Mutations in a minibinder against a nematode PID domain-containing protein

Target, a PID domain-containing protein from Rhabditida (possibly a single domain of it): MQSSLLACNVAYIGSVDCESLTGSECVRRAVARTVEDTQRGLSRPVSVHFKVSSQGVTLTDNTRKVFFRRHFPVNTVIFAGMDPADRKFDNYCVIGFHDSCVRNARLFAIVARKPSSMENACHVFAEFEPEQPASAVVNFINKVLFANRRS

Starting minibinder, 79 residues: MTAEEAKKILKKYGYDLGAKYYGKLKNKAKELGADISEERLLRIVLAIMEDIYQNPRPGATEEELLNFMLEKLEKALSQ

In silico complex, binder last:
């Protein structure tokens, strides 16, 4: 029987430390900061392969030049959500962009506990494939990862 | 804790570079005269990998990333 699985390309915009914060306010702050950093040339977004399963979230760097792979075990993923401010992001600047990619993209994020400490970080992404909008990715994460963690 | 257990933990989080170069980082710590536990070394390496992943360096070669890891290790140990 096939387990639930979602895999697609997204733009990785950036990450910020958020201490003990979580929830939509954590996402709002992280999106604002990472988008601002990109606009100021302080960071460069990159396309990544984004995989969600019952084991957690796996990111693979499509360019193989930034990082090879990052895995967030299911028990470390605390929150997933859309940007509450509903900002649009122009993916033209993203390393790995091509003509079939979404340009005026919606943003989403995950909040995960860091393995080196008990603090959280928020990781910000933009939808990249027309077939997989950000809302679909967030809905899948909530269904697969959080349904099993309700107390 | 053993070095192999530490590498397994790094691989669990997808920090393959940290696991790959764990031995070199441990040897560097010895060269610097550090007498630290495996657990502390692992925590330092985890933090280094988190920094690399949160602050991407597009176009960086694996050698450049290793040099960055060695630099951060030396700073962490010299406090």
């Amino acid at each position: 029987m096939q387990s639930s699985l979602l895999a697609c390309n997204v733009a990785y915009i950036g990450s910020v430390d958020c201490e003990s914060l979580t929830g939509s306010e954590c996402v709002r702050r992280a999106v604002a900061r990472t988008v601002e950093d990109t606009q100021r040339g302080l960071s460069r977004p990159v396309s990544v392969h984004f995989k969600v399963s019952s084991q957690g979230v796996t990111l693979t760097d499509n360019t193989r030049k930034v990082f090879f792979r990052r895995h967030f075990p299911v028990n470390t993923v605390i929150f997933a959500g859309m940007d509450p401010a509903d900002r649009k992001f122009d993916n033209y600047c993203v390393i790995g962009f091509h003509d079939s990619c979404v340009r005026n993209a919606r943003l989403f994020a995950i909040v995960a506990r860091k393995p080196s400490s008990m603090e959280n970080a928020c990781h910000v992404f933009a939808e990249f494939e027309p077939e997989q909008p950000a809302s679909a990715v967030v809905n899948f994460i909530n269904k697969v990862l959080f349904a099993n963690r309700r107390s | 804790m053993t070095a192999e257990e530490a590498k397994k933990i790094l691989k669990k989080y997808g920090y393959d570079l940290g696991a790959k170069y764990y031995g070199k980082l441990k040897n560097k710590a010895k060269e610097l005269g550090a007498d630290i536990s495996e657990e502390r070394l692992l925590r330092i390496v985890l933090a280094i990998m988190e920094d690399i992943y949160q602050n991407p360096r597009p176009g960086a070669t694996e050698e450049e990333l290793l040099n960055f890891m060695l630099e951060k290790l030396e700073k962490a140990l010299s406090q």

The starting design sits against a target strand carrying R69, R70, H71 and P73, and a loop carrying P115. Binder Y13 pairs its backbone with target H71, binder Y15 hydrogen-bonds to target R70, and binder D16 forms a salt bridge with target R69. From the binder's third helix, L46 meets target P115 and Y53 lies against target R69 and R70.

All structures and outcomes here are computed, so experiments might tell a different story. Each mutant is made from and compared with the reference, the best design so far, which is initially the starting design.

1. What does L46V/E50Q do in the binder's third helix? Prediction: It scores below the reference. Binder L46 rests on target P115, while binder E50 has no consistent partner. The shorter valine may reach the proline less well, but the mutant cannot be placed reliably on the target, and neither mutation can be singled out.

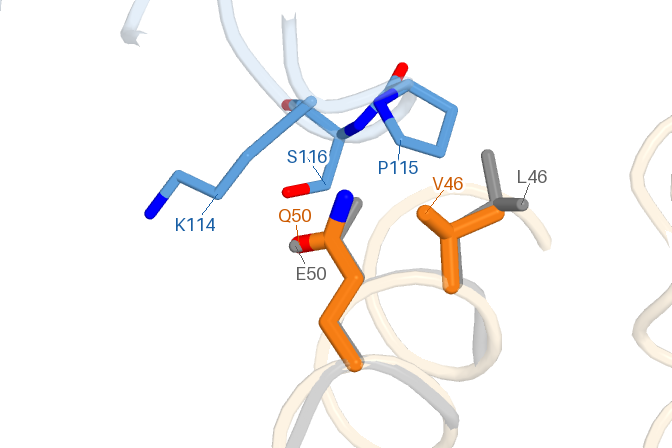
L46V/E50Q is overlaid on the reference pose near target K114, P115 and S116, with old side chains gray, new ones orange and target residues blue. These views use one predicted model apiece and draw its polar contacts as dashes; the text counts only contacts that most of the models share.

2. How does A47Q, in the same helix, fare? Prediction: It scores about level with the reference, which stays. Binder A47 makes no lasting contact with the target. The mutant's placement is uncertain, so there is no telling whether the longer, polar glutamine finds a partner.

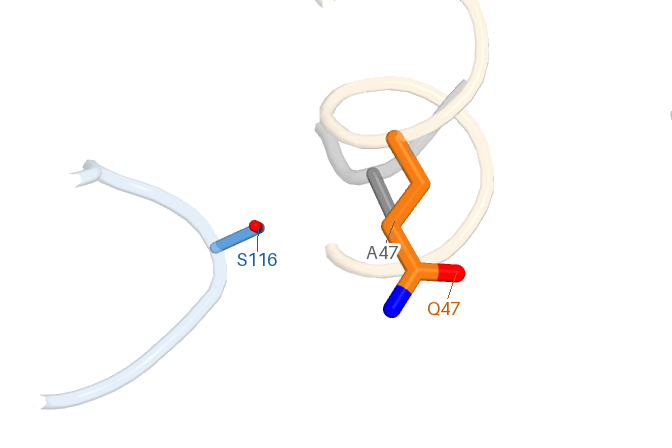
A47Q is shown beside target S116.

3. What happens with E50S alone? Prediction: The mutation is predicted to weaken binding and is dropped. Serine removes both length and negative charge, but binder E50 has no stable contact to lose and the mutant has no dependable pose. The contacts leave this result unexplained.

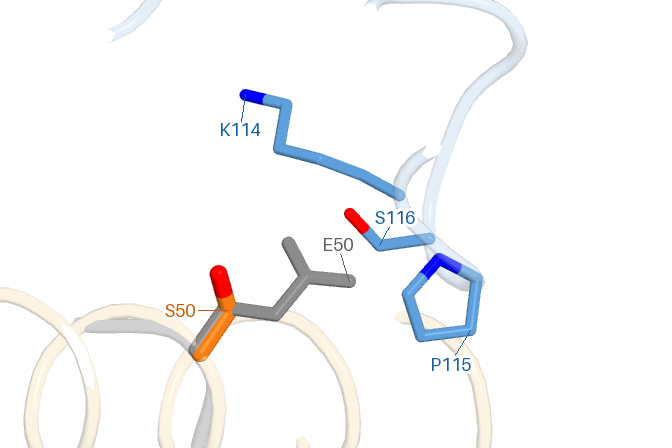
E50S is overlaid on the reference pose by target K114, P115 and S116.

4. What follows from Q54A/R57Q, at the end of the third helix and in the next loop? Prediction: The pair is predicted to improve binding and becomes the reference. Binder Q54 grazes target Y12 and S15, and alanine there also brushes target G14. Binder position 57 trades a faint contact with target V66 for one with target R64. A smaller residue may let the helix approach the strand, and removing arginine may suit this basic region, but the two effects are not separated.

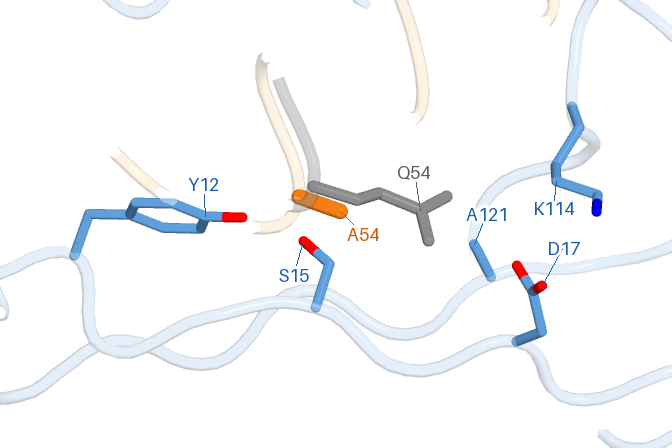
Q54A is shown with target Y12, S15, D17 and K114.

5. How does E50I/L65K compare? Prediction: It scores far below the reference and is discarded. Binder E50 lightly meets target R70, K114 and P115, and binder L65, in the fourth helix, lies against target F68. Removing an acid near basic residues could be costly, as could putting a charge on a hydrophobic contact. With no reliable pose for the mutant, both remain inferences.

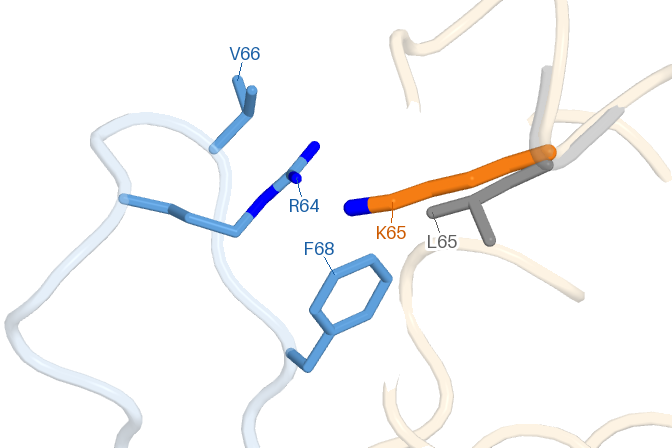
L65K is overlaid on the reference pose near target R64, V66 and F68.

6. Does K12L, in the first helix, make a difference? Prediction: It is predicted to be harmless but brings no clear gain, so it is not kept. Binder K12 skims target H71 and P73, and leucine skims only H71. Elsewhere, binder A54 gains a backbone hydrogen bond with target S15 and binder N55 meets target S43, while binder L17 leaves target F68. These changes may offset one another.

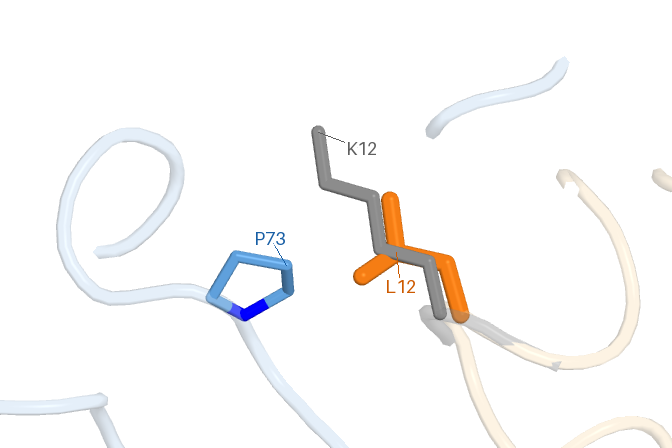
K12L is shown next to target P73.

7. What is the effect of N55K, in the loop after the third helix? Prediction: It is predicted to strengthen binding greatly and becomes the reference. Binder N55 has no regular partner, whereas lysine forms a salt bridge with target D37. The binder shifts, its A54 pairing backbones with target S15 and its Y53 reaching target V66. Binder Y15 and D16 give up their bonds to target R70 and R69, respectively. The new charge pair and seating apparently outweigh those losses.

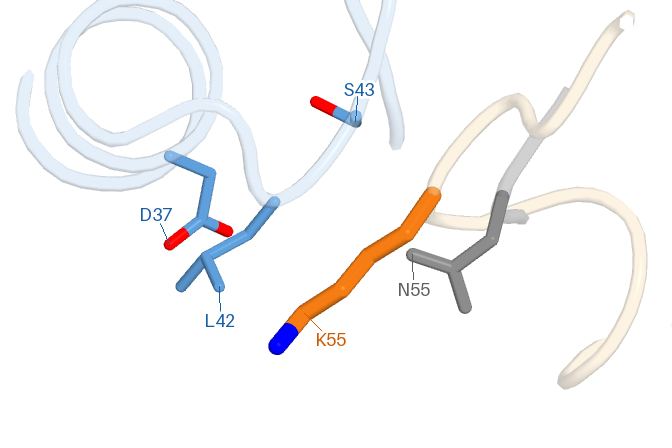
N55K is shown with target D37, L42 and S43.

8. How does P56F, one residue along, turn out? Prediction: It is predicted to be very harmful, and proline stays. Binder P56 nestles among target Y12, I13, G14 and V66 and makes a backbone hydrogen bond with target R44. Phenylalanine exchanges all this for contact with target F67. The binder moves, parting its Y53 from target V66 and its A54 from target S15. The pocket seems too small for the aromatic ring.

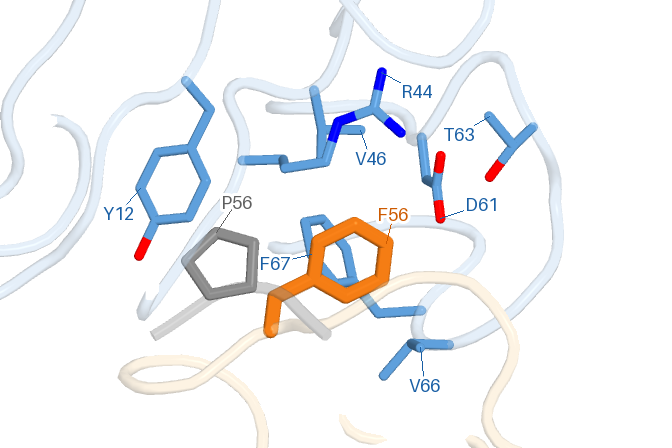
P56F is shown among target Y12, R44, V46, V66 and F67.

9. Where does L46M/G59V land? Prediction: It scores far below the reference and is set aside. Methionine at binder position 46 keeps leucine's contacts with target P115 and S116. Neither residue at binder loop position 59 holds onto the target, yet neighboring P58 loses target V46, K65 and V66. That suggests valine disturbs the loop, although this pair alone cannot establish it.

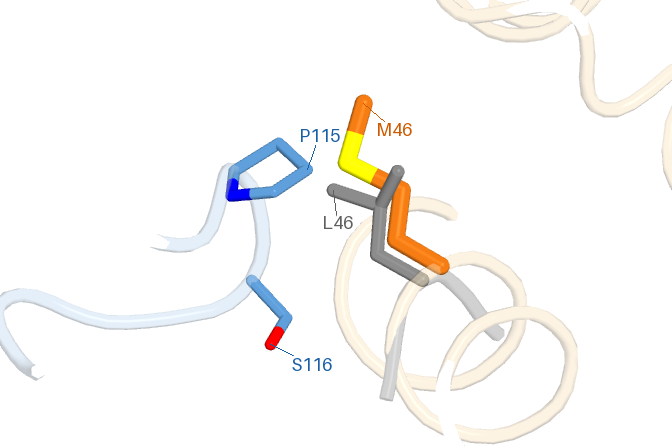
L46M is shown against target P115 and S116.

10. What comes of K12E/P56A? Prediction: The pair is predicted to impair binding severely, and the reference stands. Binder position 12 stays peripheral, with glutamate just grazing target H71. Alanine at binder position 56 retains only a faint touch on target V66, losing proline's other contacts, and binder Y53, A54 and P58 also shed contacts. Since phenylalanine fares badly here too, proline's particular shape and stiffness probably matter.

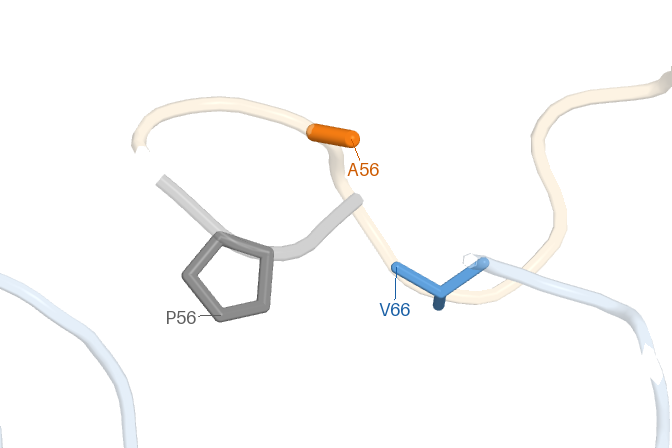
P56A is shown near target V66, with the old binder overlaid on the new pose.

11. What if two of those mutations are recombined as K12E/L46M? Prediction: This mutant scores above the reference and replaces it. Binder E12 only brushes target H71, and binder M46 covers target P115 and S116 as leucine does, so the contacts do not explain the gain. Glutamate may suit the basic surface, or flexible methionine may fit the loop better. The result also points to G59V and P56A as the likely liabilities in mutants 9 and 10.

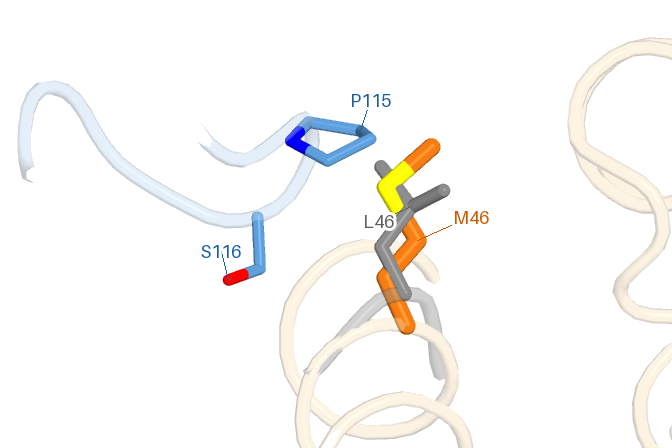
L46M is shown beside target P115 and S116.

12. How does the binder respond to G18L/I36L, in its second helix and the following loop? Prediction: The pair is predicted to be very harmful and is not adopted. Neither position engages the target before or after. Some contacts appear, including binder Y13's backbone bond with target H71, but binder P56 loses target G14 and binder P58 loses target K65. Altered packing within the binder may be responsible, through either mutation.

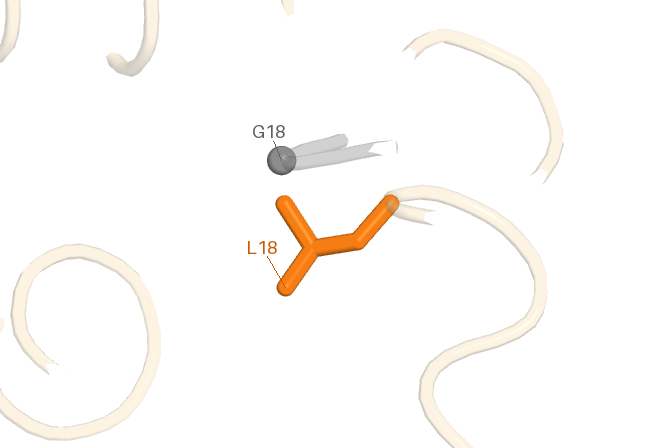
G18L is shown with no target residue near enough to draw.

13. What does Y15F/G59V do? Prediction: It scores far below the reference, which is retained. Binder Y15, in the first loop, leans on target P115, and phenylalanine keeps that contact while adding target R70. Binder D16 regains its salt bridge with target R69, but binder Y53 loses target V66 and binder P58 loses target V46. The loss at P58 echoes mutant 9, casting suspicion on G59V without clearing Y15F.

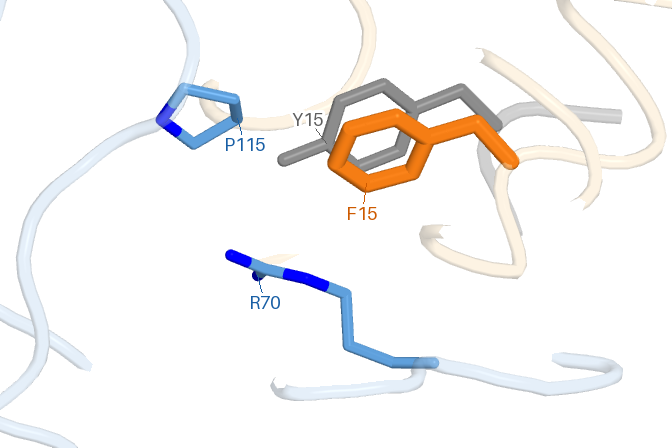
Y15F is shown with target R70 and P115.

14. How do the adjacent mutations P56W/Q57L fare? Prediction: They are predicted to weaken binding sharply and are rejected. In the reference, binder P56 fills its pocket and binder Q57 hydrogen-bonds to the backbone of target L42. The mutant has no trustworthy placement. Tryptophan is probably too bulky, and a leucine side chain cannot make glutamine's hydrogen bond.

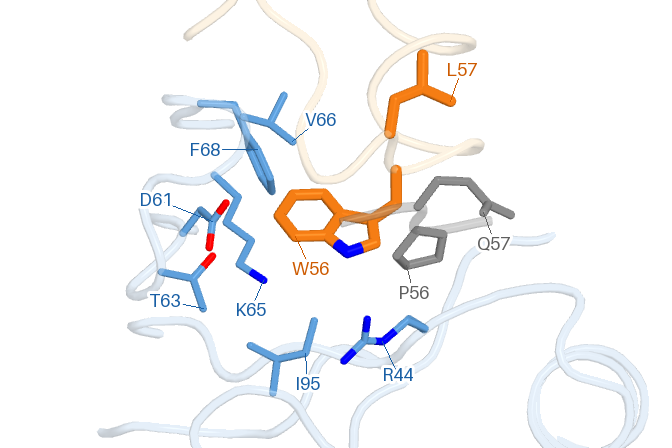
P56W/Q57L is shown near target R44, K65, V66, F68 and I95.

15. What does G59V do by itself? Prediction: It is predicted to be very harmful, so glycine stays. Valine adds only a glancing contact with target K65, while binder P58 loses target V46 and K65. Glycine permits backbone angles that branched valine resists, so it plausibly lets the loop seat P58. This mutation could by itself account for the outcomes of mutants 9 and 13.

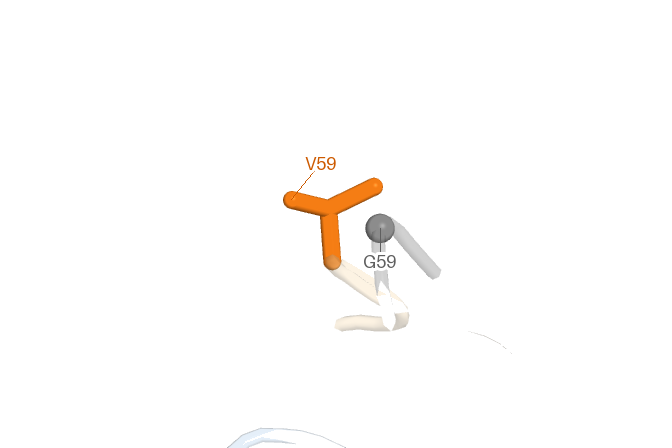
G59V is shown without target residues, none being within drawing range.

16. What is the outcome of Y15A/A54E? Prediction: It scores far below the reference and is dropped. Alanine at binder position 15 loses target P115. Glutamate at binder position 54 gains a salt bridge with target R70 but lacks alanine's backbone bond with target S15. The binder shifts, pulling its M46 from target S116 and its E50 from target K114. The added charge pairing seems not to repay the lost fit, though either mutation could be the cause.

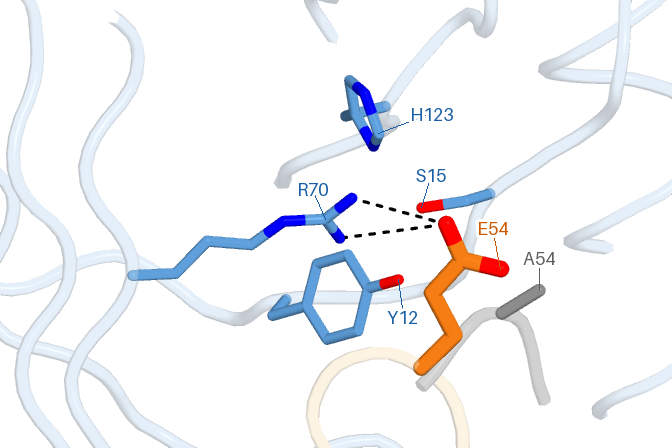
A54E is shown with target Y12, S15, R70 and H123.

17. How does E12K/Y53W compare? Prediction: It is predicted to impair binding, and the reference holds. Binder K12 again skims target H71 and P73. Binder W53 keeps the hydrogen bond from its backbone to target Y12 and the contact with target R70, but lies on target Y12 and R69 in place of V66 and F67. Binder P56 and P58 also lose contacts, although binder Y15 regains target R70. The larger ring may unsettle the loop, and the charge reversal may contribute.

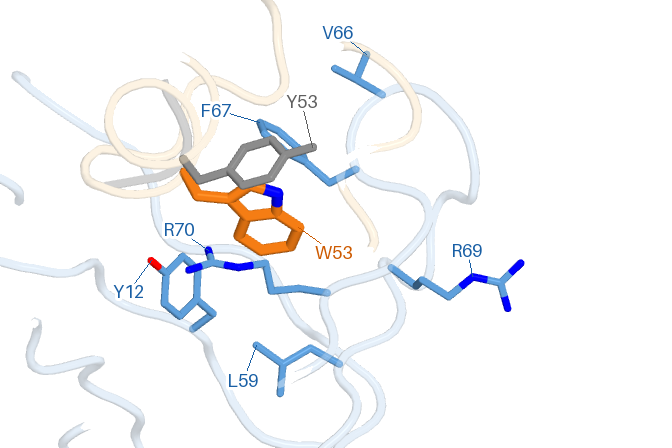
Y53W is shown among target Y12, V66, F67, R69 and R70.

The best design is mutant 11, which carries K12E/L46M/Q54A/N55K/R57Q, scores far above the start and has a confidently predicted interface: MTAEEAKKILKEYGYDLGAKYYGKLKNKAKELGADISEERLLRIVMAIMEDIYAKPQPGATEEELLNFMLEKLEKALSQ

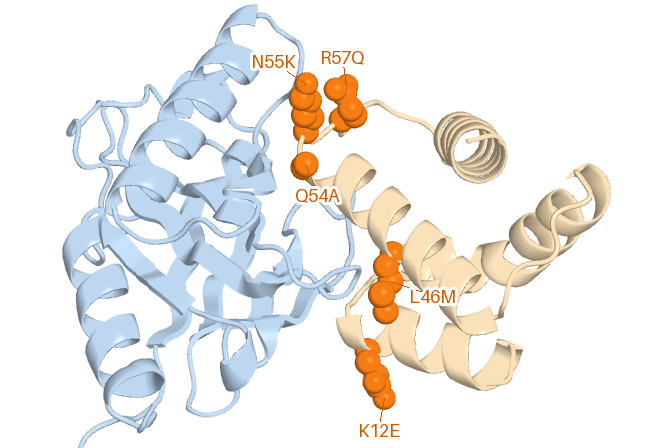
The whole final complex shows the target in pale blue and the binder in pale orange, with side chains that differ from the start as orange spheres.

The predictions favor an interface carried by the binder's third helix and the loop after it. Binder P56 fits among target Y12, I13, G14 and V66, binder Q57 bonds to the backbone of target L42, and binder P58 lies against target R44, V46, K65, V66 and I95. Glycine is preferred to valine at binder position 59, probably for loop shape. Lysine is strongly favored at binder position 55, where it reaches target D37 when introduced, although that salt bridge is not among the final design's steady contacts.

Along the binder's helix, the predictions favor tyrosine at 53, a small residue at 54 whose backbone can pair with target S15, glutamate at 50 beside target K114 and S116, and methionine or leucine at 46. Binder Y13 and Y15 help cover target P115. The changes to avoid are replacing binder P56 and putting valine at 59. On the weaker evidence of paired mutations, the predictions also disfavor extra bulk at binder positions 18, 53 and 54, and lysine in place of binder L65.